Substitutions in a nanobody designed against FliT

The target is the flagellar protein FliT from Lactobacillaceae: MLSSAAISEIVDGLWLSVTSLLNETNRLKKHSRSQRDYDAVVAERVTPRLAALDELIDWLPTDRLSDAAQTRLAAIRQGMSQLKEDQHRQLDADLLKKRNLDREEGRISRHRRF

The starting binder is a nanobody of 121 residues: QVQLVESGGGLVQPGGSLRLSCAASGIYIFLYDMGWYRQAPGKQRELVARSTLDGSTNYADSVKGRFTISRDNDKSTVYLQMNSLKPEDTAVYYCNIADEFSTSGRGYDSWGQGTQVTVSS

Folding the sequences together gives this model.
Amino acid sequence: MLSSAAISEIVDGLWLSVTSLLNETNRLKKHSRSQRDYDAVVAERVTPRLAALDELIDWLPTDRLSDAAQTRLAAIRQGMSQLKEDQHRQLDADLLKKRNLDREEGRISRHRRF
Amino acid sequence: QVQLVESGGGLVQPGGSLRLSCAASGIYIFLYDMGWYRQAPGKQRELVARSTLDGSTNYADSVKGRFTISRDNDKSTVYLQMNSLKPEDTAVYYCNIADEFSTSGRGYDSWGQGTQVTVSS
């Protein structure tokens, strides 16, 4: 049976993991140049970690969490919900088009500098 | 990248009210502690109001009863309602987002560029 201190460390670890994944998916949403690239990175780097985090969260003995830990777990669950939504996100086609045009202009500008 | 943009500052007469907004992009604010700080010329930056993840709020003594911090997680925005403003409240107001690990140097701690509040006749 795990101590209260050990359970608290697990909750802190879950929070760090969920925030890391949210930062990753935010970066992908902002910078991916195609739906295929977005989907590929999500399937490789996000989906397996999300499944593992779900198992850990379901395992947690919620009746032994402090009020502070339960509040943090609620935030973790909200972050998981956002990640599940991002798992299947369709990127805006107009945004992808503009993003690719901006990249091409940047590439041309670098060539001109010399 | 995370950007915090404060707005709602300006010039107001004593006794007036302002509502400051801090719009966060690139981050989900429901994961973090949030705060408003202020800095007057020649003074150190000081805490004004703080909202922690556990739902607690904390205020500097000089603003208790006059200022209210709040969040709208759906809009990724933090507010500071400032009532009964005094000349002593004149400062640049900064929004801060931090996590519990930020004090150990391993976490996240980000600041906006600030918005000027001037309380003058």
């Amino acid at each position: 049976m795990l101590s209260s201190a050990a359970i608290s460390e697990i909750v802190d670890g879950l929070w760090l993991s969920v925030t890391s994944l949210l930062n990753e998916t935010n970066r992908l949403k902002k910078h991916s140049r195609s739906q295929r690239d977005y989907d590929a990175v999500v399937a490789e780097r996000v989906t397996p970690r999300l499944a593992a985090l779900d198992e850990l969260i379901d395992w947690l003995p919620t009746d032994r969490l402090s009020d502070a830990a339960q509040t943090r777990l609620a935030a973790i669950r909200q972050g998981m919900s956002q990640l599940k939504e991002d798992q299947h996100r369709q990127l805006d086609a107009d945004l992808l088009k503009k993003r690719n045009l901006d990249r091409e202009e940047g590439r041309i500008s670098r060539h001109r500098r010399f | 990248q995370v950007q915090l943009v404060e707005s709602g500052g300006g010039l107001v007469q004593p006794g007036g009210s302002l509502r400051l907004s801090c719009a966060a992009s690139g981050i989900y604010i429901f994961l973090y502690d949030m705060g408003w700080y202020r800095q007057a010329p020649g003074k150190q930056r000081e805490l004004v109001a703080r909202s922690t993840l556990d739902g607690s709020t904390n205020y500097a003594d000089s603003v208790k009863g006059r200022f209210t911090i709040s969040r709208d997680n759906d809009k990724s925005t933090v507010y500071l309602q400032m009532n009964s403003l005094k000349p002593e409240d004149t400062a640049v107001y900064y929004c801060n987002i931090a996590d519990e690990f930020s004090t150990s140097g391993r976490g996240y701690d980000s600041w906006g560029q600030g918005t000027q509040v001037t309380v003058s006749s």

The site is helical, spanning target residues Ser8 to Lys30 and Thr71 to Asp86. In the binder's first loop, CDR1, Tyr28, Phe30, Leu31 and Tyr32 touch it. CDR2 contributes Leu53, and CDR3 contributes Asp99, Glu100 and Phe101. Numbering is sequential along each chain and follows no antibody scheme. None of these binders has been made or tested; all structures and outcomes are computed.

The first mutant combines Asp54Glu in CDR2 with Glu100Leu in CDR3, and the pair is predicted to weaken the interaction. Asp54 only grazes the target's Thr71, but Glu100 forms a salt bridge with the target's Arg72, which leucine cannot do. That loss may matter, although the mutant has no reliable pose to confirm it.

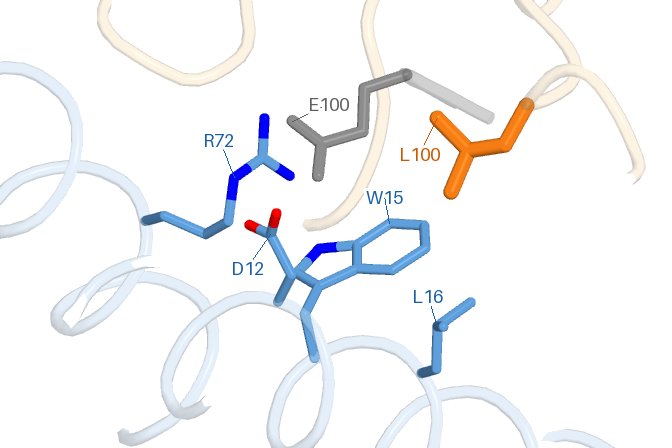
Glu100Leu, overlaid on the earlier pose near target Asp12, Trp15 and Arg72, with the old side chain gray, the new one orange and target residues blue. Only one of the repeated predictions is pictured each time, with dashes for its possible hydrogen bonds; the discussion ignores those that don't recur across predictions.

If Tyr28Asn and Leu53Ala are applied to the starting design, predicted binding goes down. Tyr28 lies against the target's Leu22, Asn26 and Gln82 and hydrogen-bonds to its Lys29, while Leu53 rests on its Arg72 and Ala75. Both replacements are smaller and probably cover less surface, but their placement is uncertain.

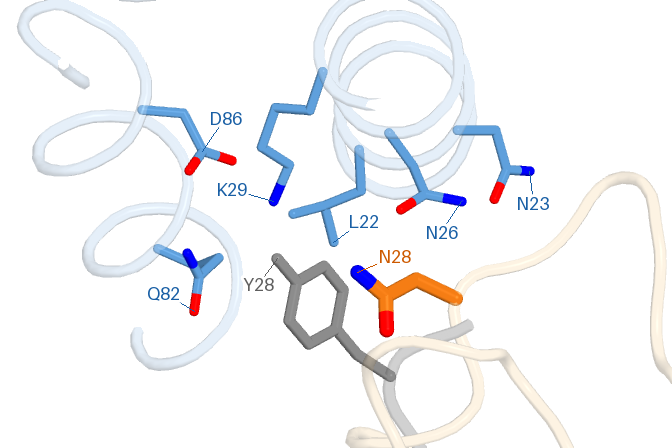
Tyr28Asn beside target Leu22, Asn26, Lys29 and Gln82.

With Tyr28Gln, Phe30Ile, Leu53Ala and Asp54Asn, the binder is expected to underperform the starting design. Phe30 lies on the target's Gln78 and Gly79, where glycine's lack of a side chain leaves room for a flat ring. The mutant gives up two aromatic rings, but with four substitutions and no dependable pose, the cause cannot be assigned.

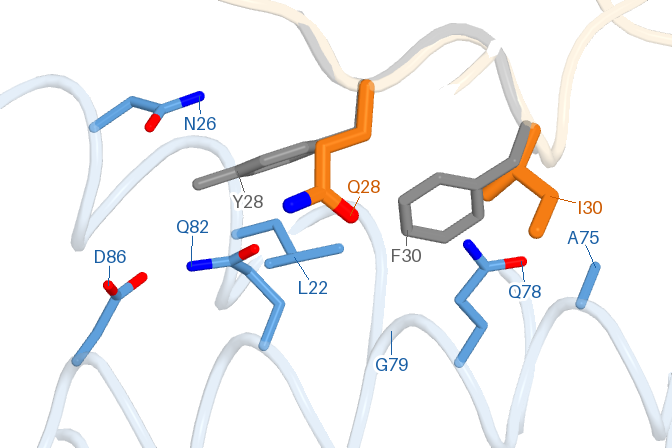
Tyr28Gln and Phe30Ile, overlaid on the earlier pose near target Leu22, Gln78 and Gly79.

Leu31Met, in CDR1, strengthens the predicted interaction. Leucine touches the target's Trp15, Thr19 and Ala75. Methionine keeps these contacts, reaches the target's Leu22 and adds a backbone hydrogen bond to Trp15. Its longer, unbranched side chain seems to fit this largely nonpolar patch more closely. The mutant becomes the best design so far.

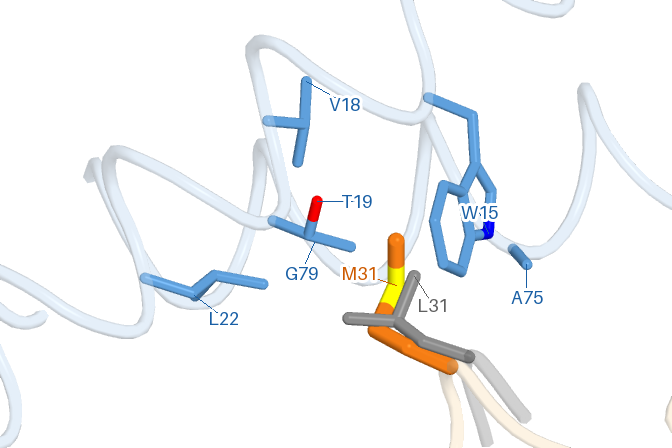
Leu31Met among target Trp15, Thr19, Leu22 and Ala75.

If Leu53Tyr is added to this design, modelled binding falls. Leu53 now only brushes the target's Thr71 and Ala75. Tyrosine packs against Ala75, but the binder's Met31 loses its backbone hydrogen bond to the target's Trp15. The bulkier ring may gain its contact by shifting the neighboring loop.

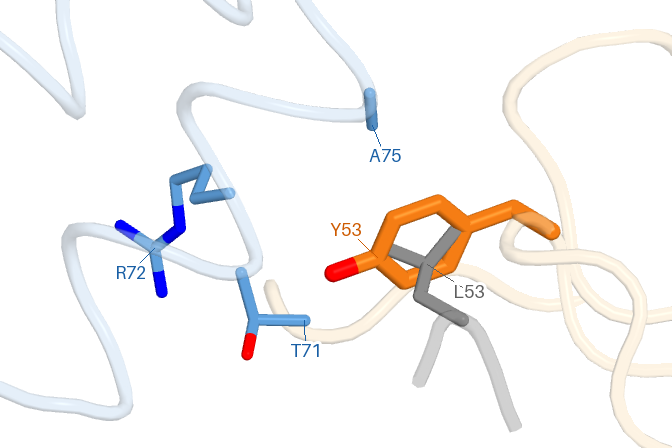
Leu53Tyr beside target Thr71, Arg72 and Ala75.

A mutant carrying Tyr28Asn, Leu53His, Asp54Pro and Arg106Gln is predicted to fall far short of the best design so far. In that design, Tyr28 also hydrogen-bonds to the target's Asp86, Asp54 rests on its Thr71, and Arg106 in CDR3 skims its Leu16. Removing the tyrosine ring and constraining CDR2 with proline could both be costly, but no clear pose emerges.

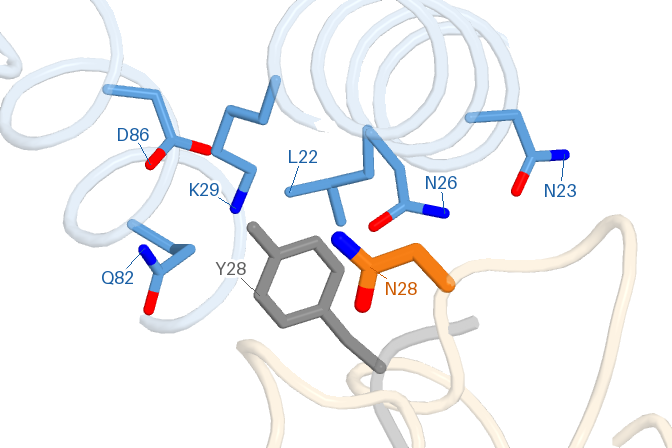
Tyr28Asn beside target Leu22, Lys29, Gln82 and Asp86.

Together, Tyr28Trp, Phe30Trp, Tyr32Pro and Phe101Met greatly weaken the predicted interaction. Tyr32 and Phe101 both lie against the target's Trp15, and Phe101 also meets its Asp12 and Leu16. The mutant removes these rings and enlarges two others, so it may leave gaps in one place and crowd another. Its position on the target is unresolved.

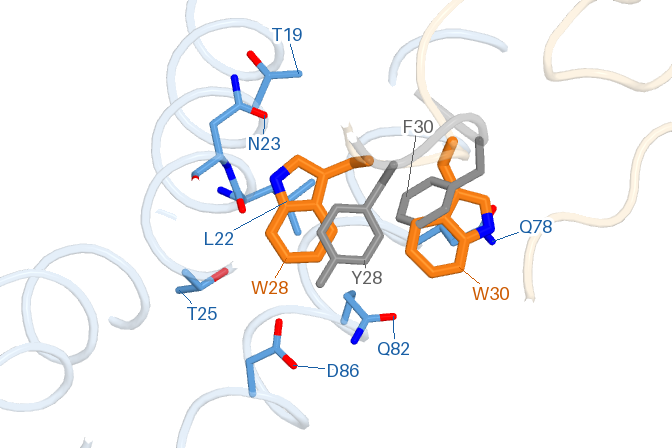
Tyr28Trp and Phe30Trp, overlaid on the earlier pose near target Leu22, Gln78 and Gln82.

If Tyr32Leu and Arg106Tyr are introduced, expected binding drops sharply. Arg106 has only a glancing contact, so the loss of Tyr32's ring against the target's Trp15 is the more obvious suspect. The mutant cannot be placed reliably, however, and the two effects are not separated here.

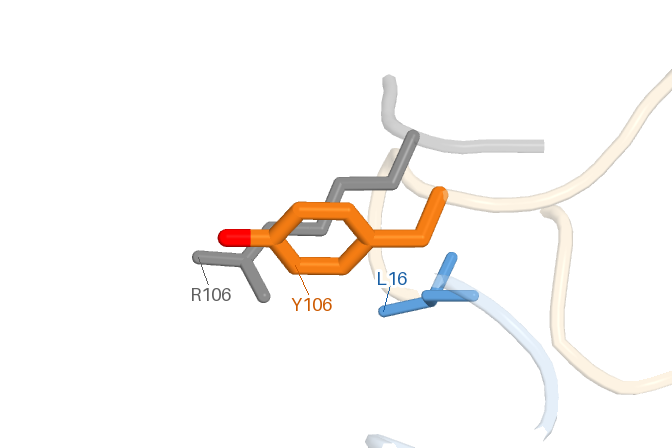
Arg106Tyr, overlaid on the earlier pose beside target Leu16.

With Phe30Tyr alone, the binder is predicted to underperform the best design so far. The ring still covers the target's Gln78 and Gly79. Elsewhere, Tyr28 loses its hydrogen bond to the target's Asp86, and Glu100 loses its salt bridge with Arg72, though it also escapes the like charge of Asp12. The added hydroxyl may nudge the whole binder.

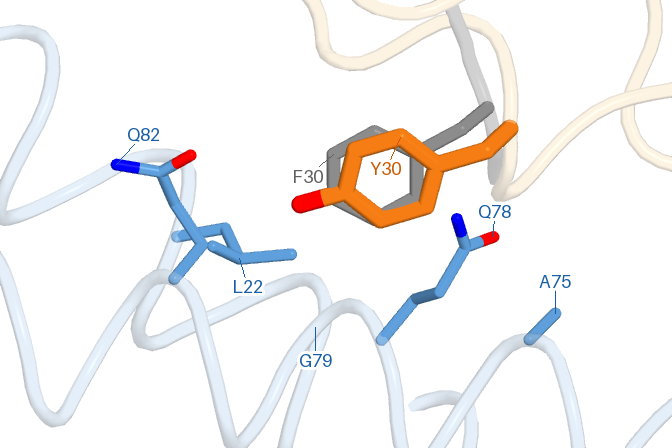
Phe30Tyr beside target Gln78 and Gly79.

The pair Phe30Asn and Leu53Ala substantially weakens the modelled interaction. A small polar amide replaces the ring over the target's Gly79, and alanine shortens a side chain with only light contacts. Lost packing is a plausible explanation, although there is no trustworthy pose in which to check it.

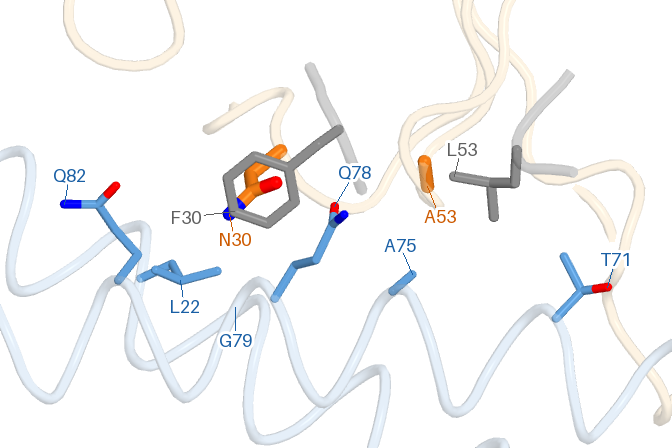
Phe30Asn and Leu53Ala near target Thr71, Ala75, Gln78 and Gly79.

If Gly26Asn, Tyr28Arg, Phe30His and Asp54Tyr are applied, predicted binding goes down steeply. The binder's Gly26, in CDR1, just reaches the target's Asn23, Asn26 and Lys30. Arginine at binder position 28 could repel the target's Lys29, and histidine is more polar than the phenylalanine it replaces. With the pose uncertain, these remain conjectures.

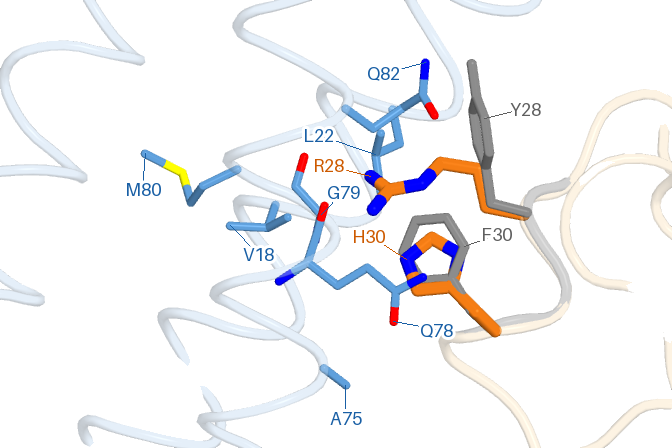
Tyr28Arg and Phe30His, overlaid on the earlier pose near target Leu22, Gly79 and Gln82.

With Gly26Glu and Ser102Pro, the binder is expected to outperform the best design so far. Glu26 touches the target as lightly as glycine does, while Pro102 packs against the target's Asp12, where serine has no consistent contact. The binder's Ser25 gains backbone hydrogen bonds to the target's Asn26 and Lys30, and Glu100 gains one to Arg72 while leaving the like charge of Asp12. Asp99 loses contact with the target's Trp15. Glutamate may suit the nearby lysines, and proline may stiffen CDR3, but their contributions cannot be separated. Both are carried forward with Met31.

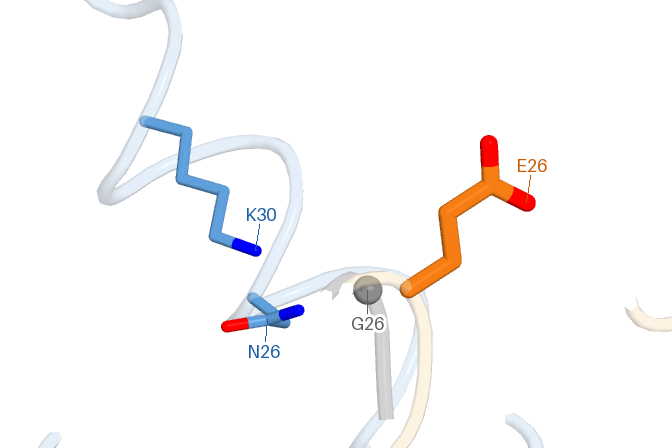
Gly26Glu beside target Asn26 and Lys30.

Tyr32Leu, this time alone, greatly weakens the predicted interaction. Leucine still touches the target's Trp15. Met31 gains contacts with the target's Val18 and Ile76, and Tyr28 a backbone hydrogen bond to its Asn23. However, Ser25 loses both backbone hydrogen bonds and Tyr28 loses its bond to the target's Lys29. The ring at position 32 therefore seems to hold CDR1 in an arrangement that leucine cannot maintain.

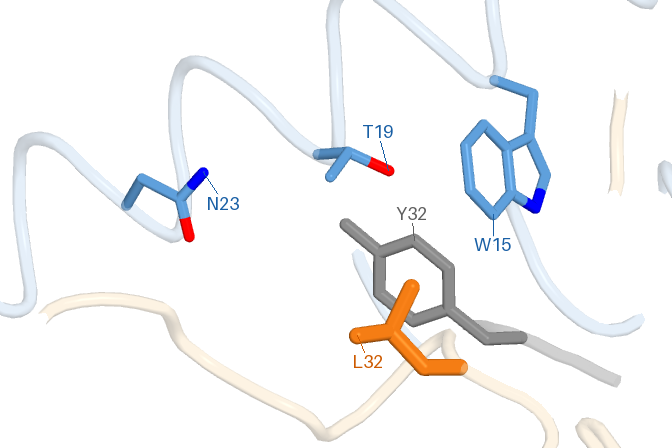
Tyr32Leu beside target Trp15, Thr19 and Asn23.

If Tyr28Asp is applied, computed binding decreases. Aspartate hydrogen-bonds to the target's Asn26 but gives up tyrosine's packing on Leu22, Asn26 and Gln82 and its bond to Lys29. The binder's Ser25 also loses its backbone hydrogen bonds. A short, charged side chain apparently cannot replace a ring that spans both stretches of the site.

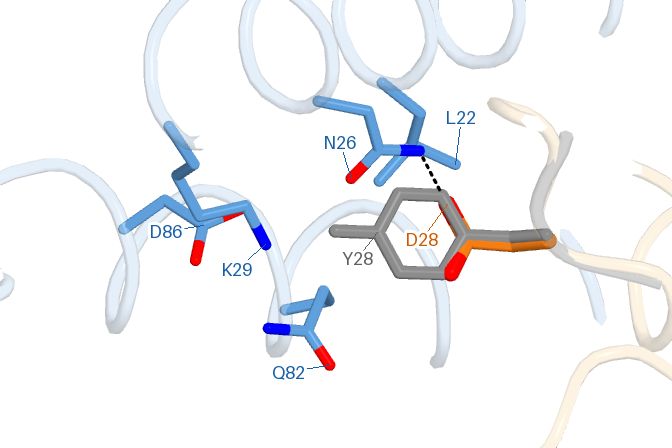
Tyr28Asp beside target Leu22, Asn26, Lys29 and Gln82.

With Phe30Tyr, now in the design containing Glu26 and Pro102, the binder is again predicted to underperform. Phenylalanine here reaches the target's Leu22 as well as Gln78 and Gly79, whereas tyrosine keeps only the latter two. Asp54 gains packing on the target's Thr71, but Tyr28 loses it on Asn26. In both backgrounds, the hydroxyl appears to disturb the fit.

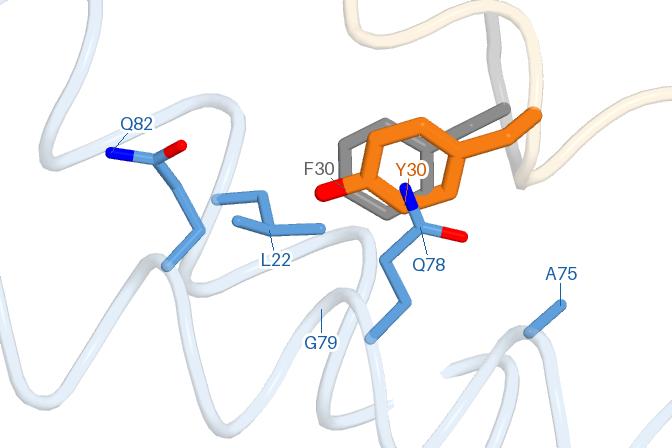
Phe30Tyr beside target Leu22, Gln78 and Gly79.

The CDR3 substitutions Asp99Ser, Glu100Tyr, Thr103Ser and Gly107Arg strengthen the predicted interaction. Ser99 packs on the target's Trp15, which Asp99 no longer steadily touches. Tyr100 gives up glutamate's contact with Trp15 but keeps the backbone hydrogen bond to the target's Arg72. Thr103 packs only on the target's Glu9, whereas Ser103 also meets Ser8 and Asp12, hydrogen-bonding to Asp12 through both backbone and side chain. Neither residue at position 107 makes a steady contact, and Asp54 settles against the target's Thr71. A less negative loop may suit the target's acidic Glu9 and Asp12, but the gain belongs to the group, and all four are kept.

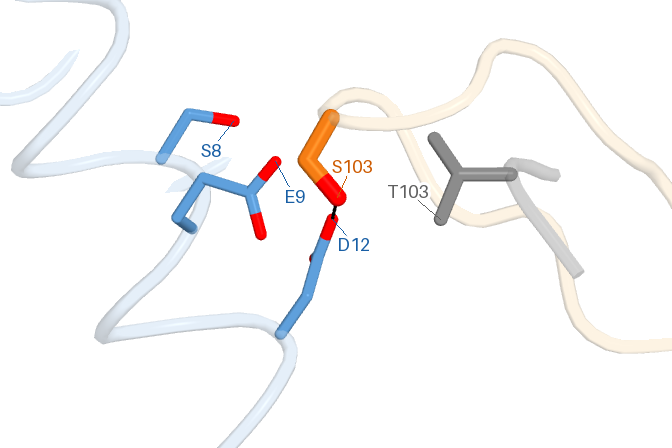
Thr103Ser beside target Ser8, Glu9 and Asp12, with the old binder overlaid on the new pose.

This mutant is the best design overall. Its interface is modelled with confidence, and it is predicted to bind far better than the starting nanobody: QVQLVESGGGLVQPGGSLRLSCAASEIYIFMYDMGWYRQAPGKQRELVARSTLDGSTNYADSVKGRFTISRDNDKSTVYLQMNSLKPEDTAVYYCNIASYFPSSGRRYDSWGQGTQVTVSS

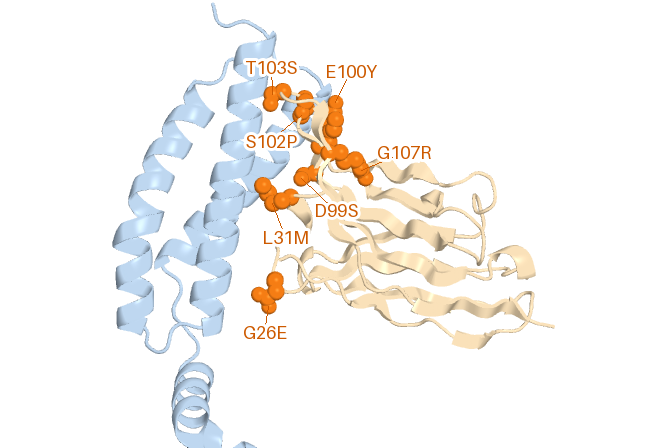
The final complex, with the target pale blue, the binder pale orange and side chains that differ from the start as orange spheres.

The predictions favor a binder that surrounds the target's Trp15, using flexible, nonpolar methionine at position 31 and aromatic rings at 32 and 101, although position 101 is never changed alone. They favor tyrosine at 28, bridging the target's Leu22 and Gln82 and hydrogen-bonding to Lys29, and phenylalanine at 30 over its Gln78 and Gly79. At the edges, they favor backbone hydrogen bonds from binder positions 25, 26 and 100. With evidence only from combined substitutions, they also favor glutamate at 26 and a less acidic CDR3 with proline at 102 and a small hydroxyl side chain at 103 facing the target's Asp12. The substitutions they most clearly disfavor are leucine at 32, aspartate at 28, and tyrosine at 30 or 53, each of which still touches the target but costs contacts elsewhere.